# Nanobody substitutions against a Pseudomonas acyltransferase

Target, a Pseudomonas acyltransferase (possibly one domain): MRALEDIFNISNGVNMGALDVKDTGLNNFVQTEGVKLAGNNIVEMSGQNNRLIIAPGVTLKGVVIKISANNSTVILEAGVRFSGHILVKHGFENSVSIGADTTVGGARIICSEGSSVTIGKDCMLSNGIEIRSTDSHPILNLIGERINPAANVVIGDHVWLAAHVSILKGARIGSNSIVGTRSVVSSSFQQGNEAIAGNPARIVRSGVTWDREHLG

Starting nanobody, numbered sequentially: QVQLQESGGGLVQAGGSLTLSCAVSGLTSYIKSMGWFRQAPGKEREFVAAIYTFFGLTYYTDSVKGRFTISRDNAKNTVFLQMNSLKPEDTAVYYCAANERANLYKFRSASGYDYWGQGTQVTVSS

Co-folded model of the target and the binder:
Amino acid sequence: MRALEDIFNISNGVNMGALDVKDTGLNNFVQTEGVKLAGNNIVEMSGQNNRLIIAPGVTLKGVVIKISANNSTVILEAGVRFSGHILVKHGFENSVSIGADTTVGGARIICSEGSSVTIGKDCMLSNGIEIRSTDSHPILNLIGERINPAANVVIGDHVWLAAHVSILKGARIGSNSIVGTRSVVSSSFQQGNEAIAGNPARIVRSGVTWDREHLG
Amino acid sequence: QVQLQESGGGLVQAGGSLTLSCAVSGLTSYIKSMGWFRQAPGKEREFVAAIYTFFGLTYYTDSVKGRFTISRDNAKNTVFLQMNSLKPEDTAVYYCAANERANLYKFRSASGYDYWGQGTQVTVSS
Repeated sequence: MRALEDIFNISNGVNMGALDVKDTGLNNFVQTEGVKLAGNNIVEMSGQNNRLIIAPGVTLKGVVIKISANNSTVILEAGVRFSGHILVKHGFENSVSIGADTTVGGARIICSEGSSVTIGKDCMLSNGIEIRSTDSHPILNLIGERINPAANVVIGDHVWLAAHVSILKGARIGSNSIVGTRSVVSSSFQQGNEAIAGNPARIVRSGVTWDREHLG
Repeated sequence: QVQLQESGGGLVQAGGSLTLSCAVSGLTSYIKSMGWFRQAPGKEREFVAAIYTFFGLTYYTDSVKGRFTISRDNAKNTVFLQMNSLKPEDTAVYYCAANERANLYKFRSASGYDYWGQGTQVTVSS
């Protein structure tokens, strides 16, 4: 892995690895050495000074990654398995990070307006997942001031998101928690070890965790 | 919520060494990077070093390269700053900082960090 200083000092964009990247922007950096690919994968970069860093051994299956923002970072750590979309759309200094050994069956991650989506390690995200740090459009009060700014999304370590869960801007989910199928999380559940469900999501049970292995 | 507490400051002669520690408590799984900043009397707080939780990435301001080493002990949620070959110019209050975002562009700026410690004094006598 290149040193952080080297990443910042590279001019005119660099693509290091086997993943095919369509880069129409300026000074973007891509490191994907050792990434395992399945299905059709689309990576496009059209902004400036962006960094896409995918650790060796990550598996991408049918992925769309589009970075049209600026000075933004997308990081997939070792052991991640990902299917779906990562869209970094507008503004400056966005970040999306997925921690080691997290598996994603199918997610749409939308990050914009200088915000972040941070997912910890050893999470299990099922299919039909949506994660948004933005509403994409302004909601205005009657004097024309925006009242729905983007807000960071933070998911801790060892979190299970069941099928069709939506995580909205500003949501925080503590480690070891479970979010039940079809839930919509728009607030913070930072204590961890919680089962959370509903729309809007609420704590169903505290003092719990989960395991990838089937018992029996 | 994350809380940071520095320790290990003190008085040391020029050319000496000192190790600063930053103990991290609370919801530590959210932390993606940590840094050290310092503030000398009458001066603005300045970046010293940063470490990310991924890829082993570290970064240093030019004036401390080769003399200071930032490191992290994941088991204890502790970050260290090993300071060798200390100079009187290194005299300052040293602050630990932590950040939940993986952005690689704001690590030198105080605004890039979400949580801060109370600081520990380092005094290097000539």

Every structure and outcome here is a computational prediction, not a laboratory measurement.

## Tyrosine 30 to phenylalanine, tyrosine 105 to phenylalanine

Binder Tyr30, in CDR1, lies against target Val154, Gly156, Gly174 and Gln190 and hydrogen-bonds to the backbone of Ile173 and Gly174. Tyr105, in CDR3, touches target Phe8 and Asn71 and hydrogen-bonds to Arg51 and the Asn49 backbone. With both changed to phenylalanine, the predicted interface is far better than the starting one, and the pair is kept.

Those hydrogen bonds disappear. Phe30 adds packing against target Arg172 and Ile173, while Phe105 leaves target Phe8. One or both sites may prefer a plain ring, since burying a hydroxyl means stripping away its water.

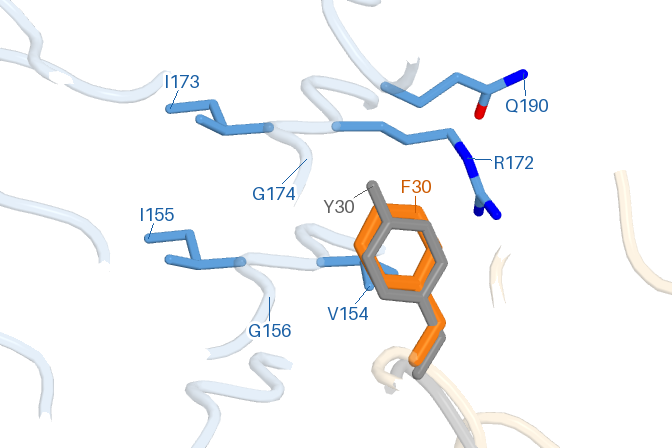
Tyrosine 30 to phenylalanine (old side chain gray, new orange), with target Val154, Arg172, Ile173 and Gln190 in blue. Here and below, any dashes link polar atoms that lie close in one sampled model; the text counts only contacts that most of the models share.

## Phenylalanine 55 to glutamate

Binder Phe55, in CDR2, covers target Met1, Ile53, Ala55 and Ile75. Given glutamate here, expected binding is greatly diminished, so Phe55 stays.

Glu55 forms a salt bridge with target Arg2 but abandons the hydrophobic patch. The charge pair probably cannot repay the lost nonpolar burial.

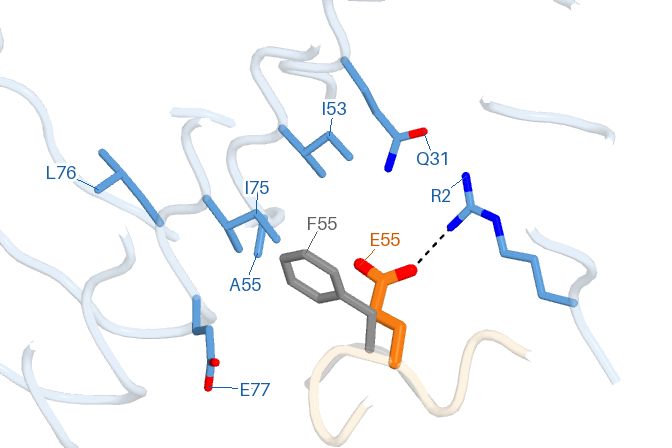
Phenylalanine 55 to glutamate, with target Arg2, Ile53, Ala55 and Ile75.

## Glutamate 100 to leucine, leucine 104 to isoleucine, phenylalanine 105 to arginine

In CDR3, Glu100 pairs with target Arg172 and makes a backbone hydrogen bond to Thr118. Binder Leu104 touches target Leu4, Arg51 and Thr73, and binder Phe105 meets target Asn49, Arg51 and Asn71. In the modelled complex, this mutant binds far less favorably than the best design so far and is dropped.

The new residues cannot be placed reliably, so contacts do not explain the result. Losing a salt bridge and bringing positive charge near target Arg51 are possible causes.

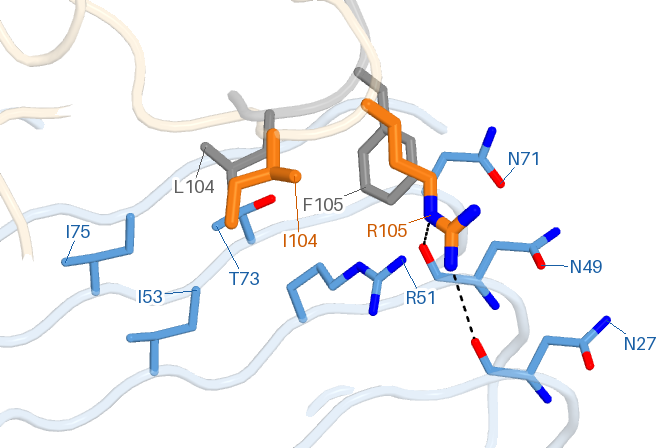
Phenylalanine 105 to arginine and leucine 104 to isoleucine, with target Asn49, Arg51, Asn71 and Thr73.

## Arginine 101 to alanine

Binder Arg101, in CDR3, rests against target Ser116. Shortening it to alanine improves predicted binding, and the substitution is carried forward.

Ala101 only grazes target Ser95, Ser116 and Thr118, and some contacts elsewhere vanish, including the salt bridge from binder Lys106 to target Glu93. The contacts do not explain the gain; perhaps the long, flexible arginine is costly to accommodate.

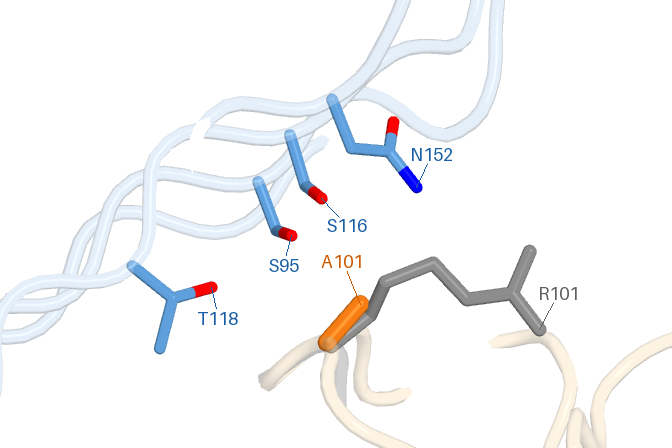
Arginine 101 to alanine, with target Ser95, Ser116 and Thr118.

## Lysine 32 to arginine, phenylalanine 55 to glycine, leucine 57 to serine

Lys32, in CDR1, touches target Thr118. In CDR2, Phe55 covers target Phe8, Ile53, Ala55 and Ile75, while binder Leu57 meets target Ala3, Leu4 and Ile7. With these substitutions applied, predicted binding is sharply reduced, and the mutant is set aside.

Arg32 still reaches target Thr118, but neither Gly55 nor Ser57 holds a lasting contact. Stripping hydrophobic side chains from CDR2 is the likeliest cause, although no substitution is isolated here.

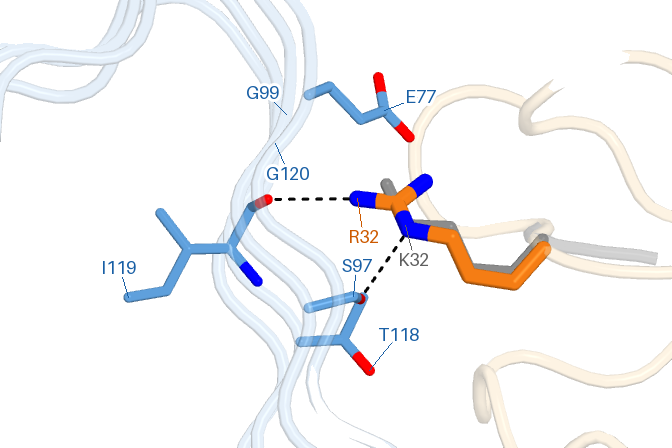
Lysine 32 to arginine, with target Glu77, Ser97 and Thr118.

## Leucine 27 to phenylalanine, phenylalanine 30 to glutamine, tyrosine 59 to lysine

In CDR1, Leu27 touches target Gln190, and Phe30 spans target Val154, Gly156, Arg172 through Gly174, and Gln190. Tyr59, in CDR2, brushes target Leu4. Predicted affinity declines steeply from the best design so far, which stands.

Phe27 adds target Gln191, but Gln30 retains only target Val154, and Lys59 has no stable partner. Losing the broad ring contact at position 30 plausibly matters most, though the effects cannot be separated.

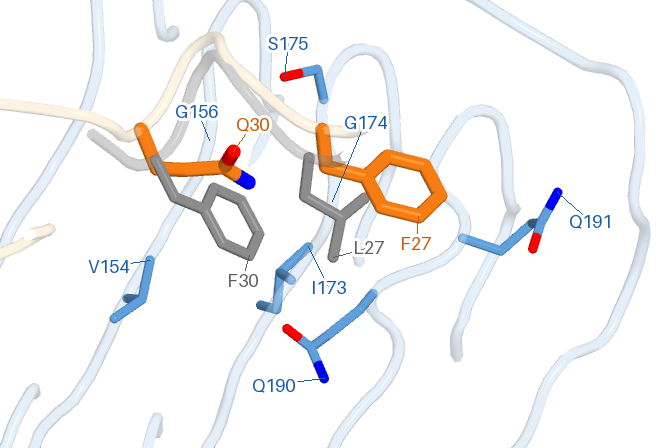
Phenylalanine 30 to glutamine and leucine 27 to phenylalanine, with target Val154, Gln190 and Gln191.

## Serine 109 to arginine

Binder Ser109, in CDR3, has no consistent contact with the target. With arginine, the predicted interface is about equal to that of the best design so far, and the mutant is not adopted.

Arg109 forms a salt bridge with target Glu93. Competition from water may leave this charge pair with little net value.

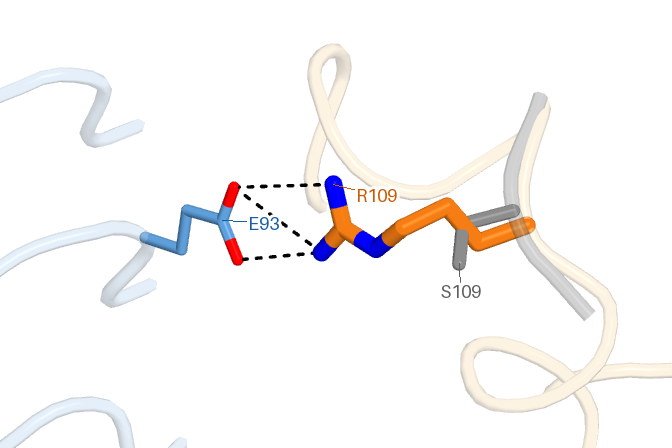
Serine 109 to arginine, with target Glu93.

## Asparagine 103 to threonine

Binder Asn103, in CDR3, sits against target Glu93 and hydrogen-bonds to the backbone of Glu93 and Asn94. Given threonine, binding is expected to be much weaker, so Asn103 remains.

Thr103 loses these bonds and only skims target Thr73 and Ser95. Its shorter, branched side chain probably cannot reach the backbone groups that the amide engages.

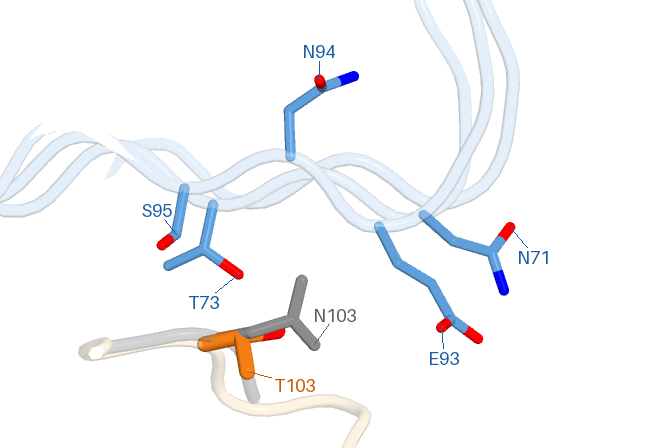
Asparagine 103 to threonine, with target Thr73, Glu93, Asn94 and Ser95.

## Lysine 106 to threonine

Binder Lys106, in CDR3, leans on target Glu93. The threonine mutant is modelled to bind about as favorably as the best design so far and is not kept.

Thr106 also touches target Glu93, and contacts elsewhere are both gained and lost. The lysine's salt bridge is already absent in this background, which may explain why its charge is dispensable.

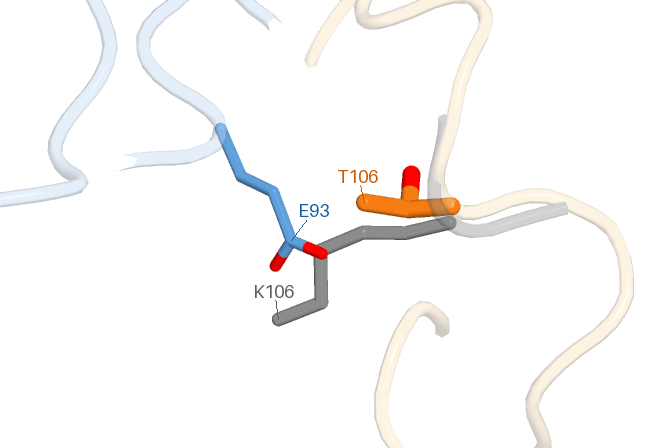
Lysine 106 to threonine, with target Glu93.

## Lysine 32 to arginine, serine 109 to arginine, alanine 110 to proline

Binder Lys32 touches target Thr118, while Ser109 and Ala110 in CDR3 have no regular partners. Together the substitutions improve predicted binding, and all are carried forward.

Arg32 keeps target Thr118, Arg109 pairs with target Glu93, and Pro110 makes no lasting contact. Binder Tyr59, Leu104 and Phe107 now settle against target Leu4. Since Arg109 alone changes little, the gain seems to need Arg32, Pro110 or a combination. Proline might help by stiffening the loop.

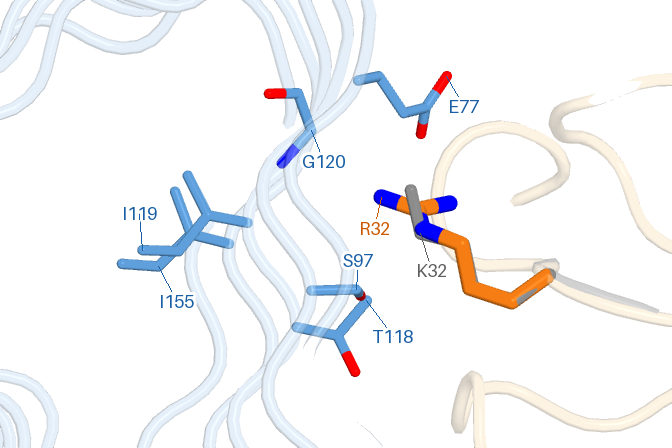
Lysine 32 to arginine, with target Glu77, Thr118 and Ile155.

## Phenylalanine 55 to alanine

Binder Phe55 now contacts target Met1, Ile53, Ala55, Ile75 and Glu77. With alanine in its place, predicted binding is reduced, and the ring is retained.

The alanine makes no persistent contact. As with the glutamate and glycine mutants, this suggests that the patch needs a side chain both nonpolar and large.

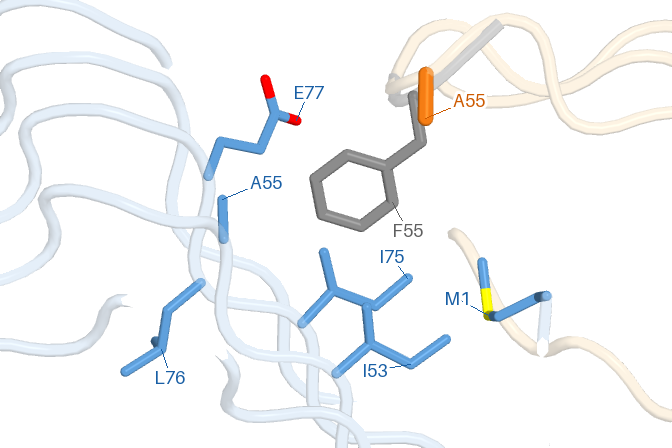
Phenylalanine 55 to alanine, with target Met1, Ile53, Ala55 and Ile75.

## Leucine 104 to phenylalanine, arginine 109 to phenylalanine

Binder Leu104 fits among target Leu4, Arg51 and Thr73, its backbone hydrogen-bonding to Thr73. Binder Arg109 pairs with target Glu93. Computed affinity falls far below that of the best design so far, and neither substitution is kept.

Phe104 touches target Thr73 and Ile75 without the backbone bond, and Phe109 finds no steady partner. The ring at 104 may displace CDR3, though the lost salt bridge could also contribute.

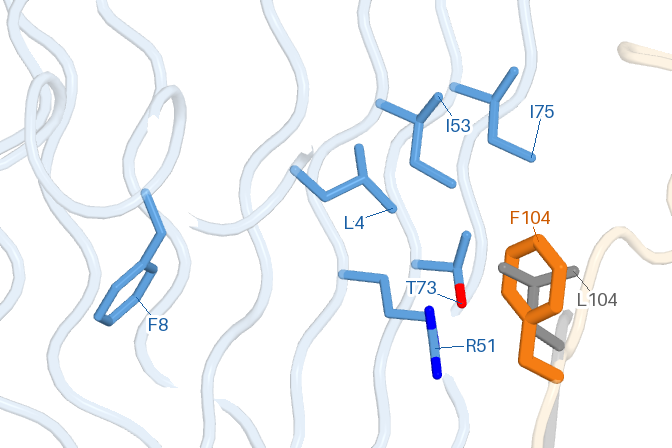
Leucine 104 to phenylalanine, with target Leu4, Arg51, Thr73 and Ile75.

## Tyrosine 59 to glutamate, leucine 104 to valine

Binder Tyr59 lies on target Leu4 and Glu5, both in a helix, and binder Leu104 touches target Leu4, Arg51 and Thr73. The mutant's predicted interface is far worse than that of the best design so far, and it is discarded.

Glu59 disengages, and Val104 scarcely reaches target Thr73. Valine may be too short, and target Glu5 may repel the glutamate; either could account for the loss.

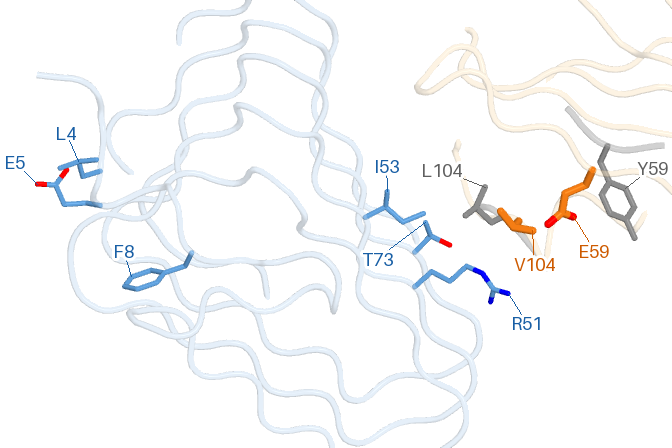
Leucine 104 to valine and tyrosine 59 to glutamate, with target Leu4, Glu5, Arg51 and Thr73.

## Phenylalanine 54 to asparagine, asparagine 103 to histidine

Phe54, in CDR2, rests on target Ile75 and Glu77. Binder Asn103 hydrogen-bonds to the backbone of target Asn71, Glu93 and Asn94. Given both substitutions, expected binding is greatly diminished, and neither is adopted.

Asn54 hydrogen-bonds to target Glu77 but leaves Ile75. His103 touches target Ser95 and keeps only the Glu93 backbone bond. Several contacts with target Leu4 also disappear. The new polar contacts apparently cannot replace the lost packing and amide bonding.

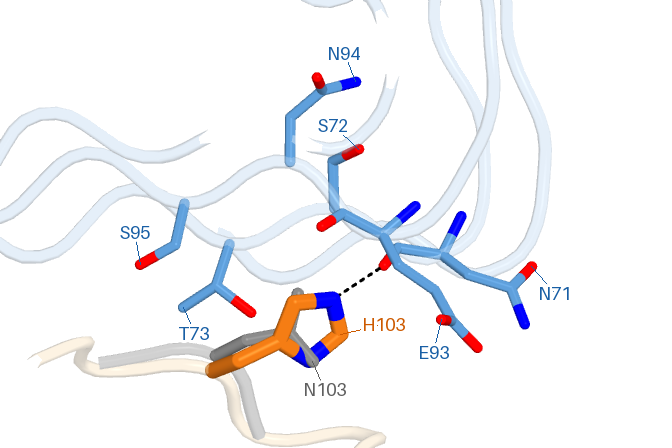
Asparagine 103 to histidine, with target Asn71, Glu93, Asn94 and Ser95.

## The final design and what the target favors

The best design overall carries Phe30, Arg32, Ala101, Phe105, Arg109 and Pro110. It is predicted to bind far better than the starting nanobody, with a confidently modelled interface.

Final sequence: QVQLQESGGGLVQAGGSLTLSCAVSGLTSFIRSMGWFRQAPGKEREFVAAIYTFFGLTYYTDSVKGRFTISRDNAKNTVFLQMNSLKPEDTAVYYCAANEAANLFKFRRPSGYDYWGQGTQVTVSS

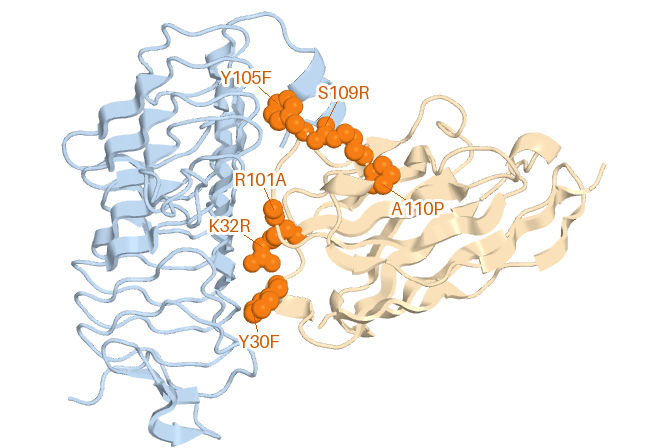
The final complex, with the target pale blue, the binder pale orange and side chains that differ from the start as orange spheres.

The predictions favor hydrophobic packing combined with hydrogen bonds to the target's backbone. Single substitutions give the clearest evidence: binder position 55 wants a large nonpolar side chain over target Ile53, Ala55 and Ile75, and position 103 wants asparagine against the target's Glu93 loop. Alanine is preferred to arginine at 101.

Combined substitutions suggest, less directly, phenylalanine at binder positions 30, 54 and 105, leucine at 104, and continued coverage of target Leu4. Binder Arg32, Arg109 and Pro110 are favored as a set.

The predictions argue against making the hydrophobic anchors small or polar, or reshaping binder Leu104. They also give little reason to chase salt bridges: one added to target Glu93 does little alone, and one gained at the cost of hydrophobic packing accompanies a large loss.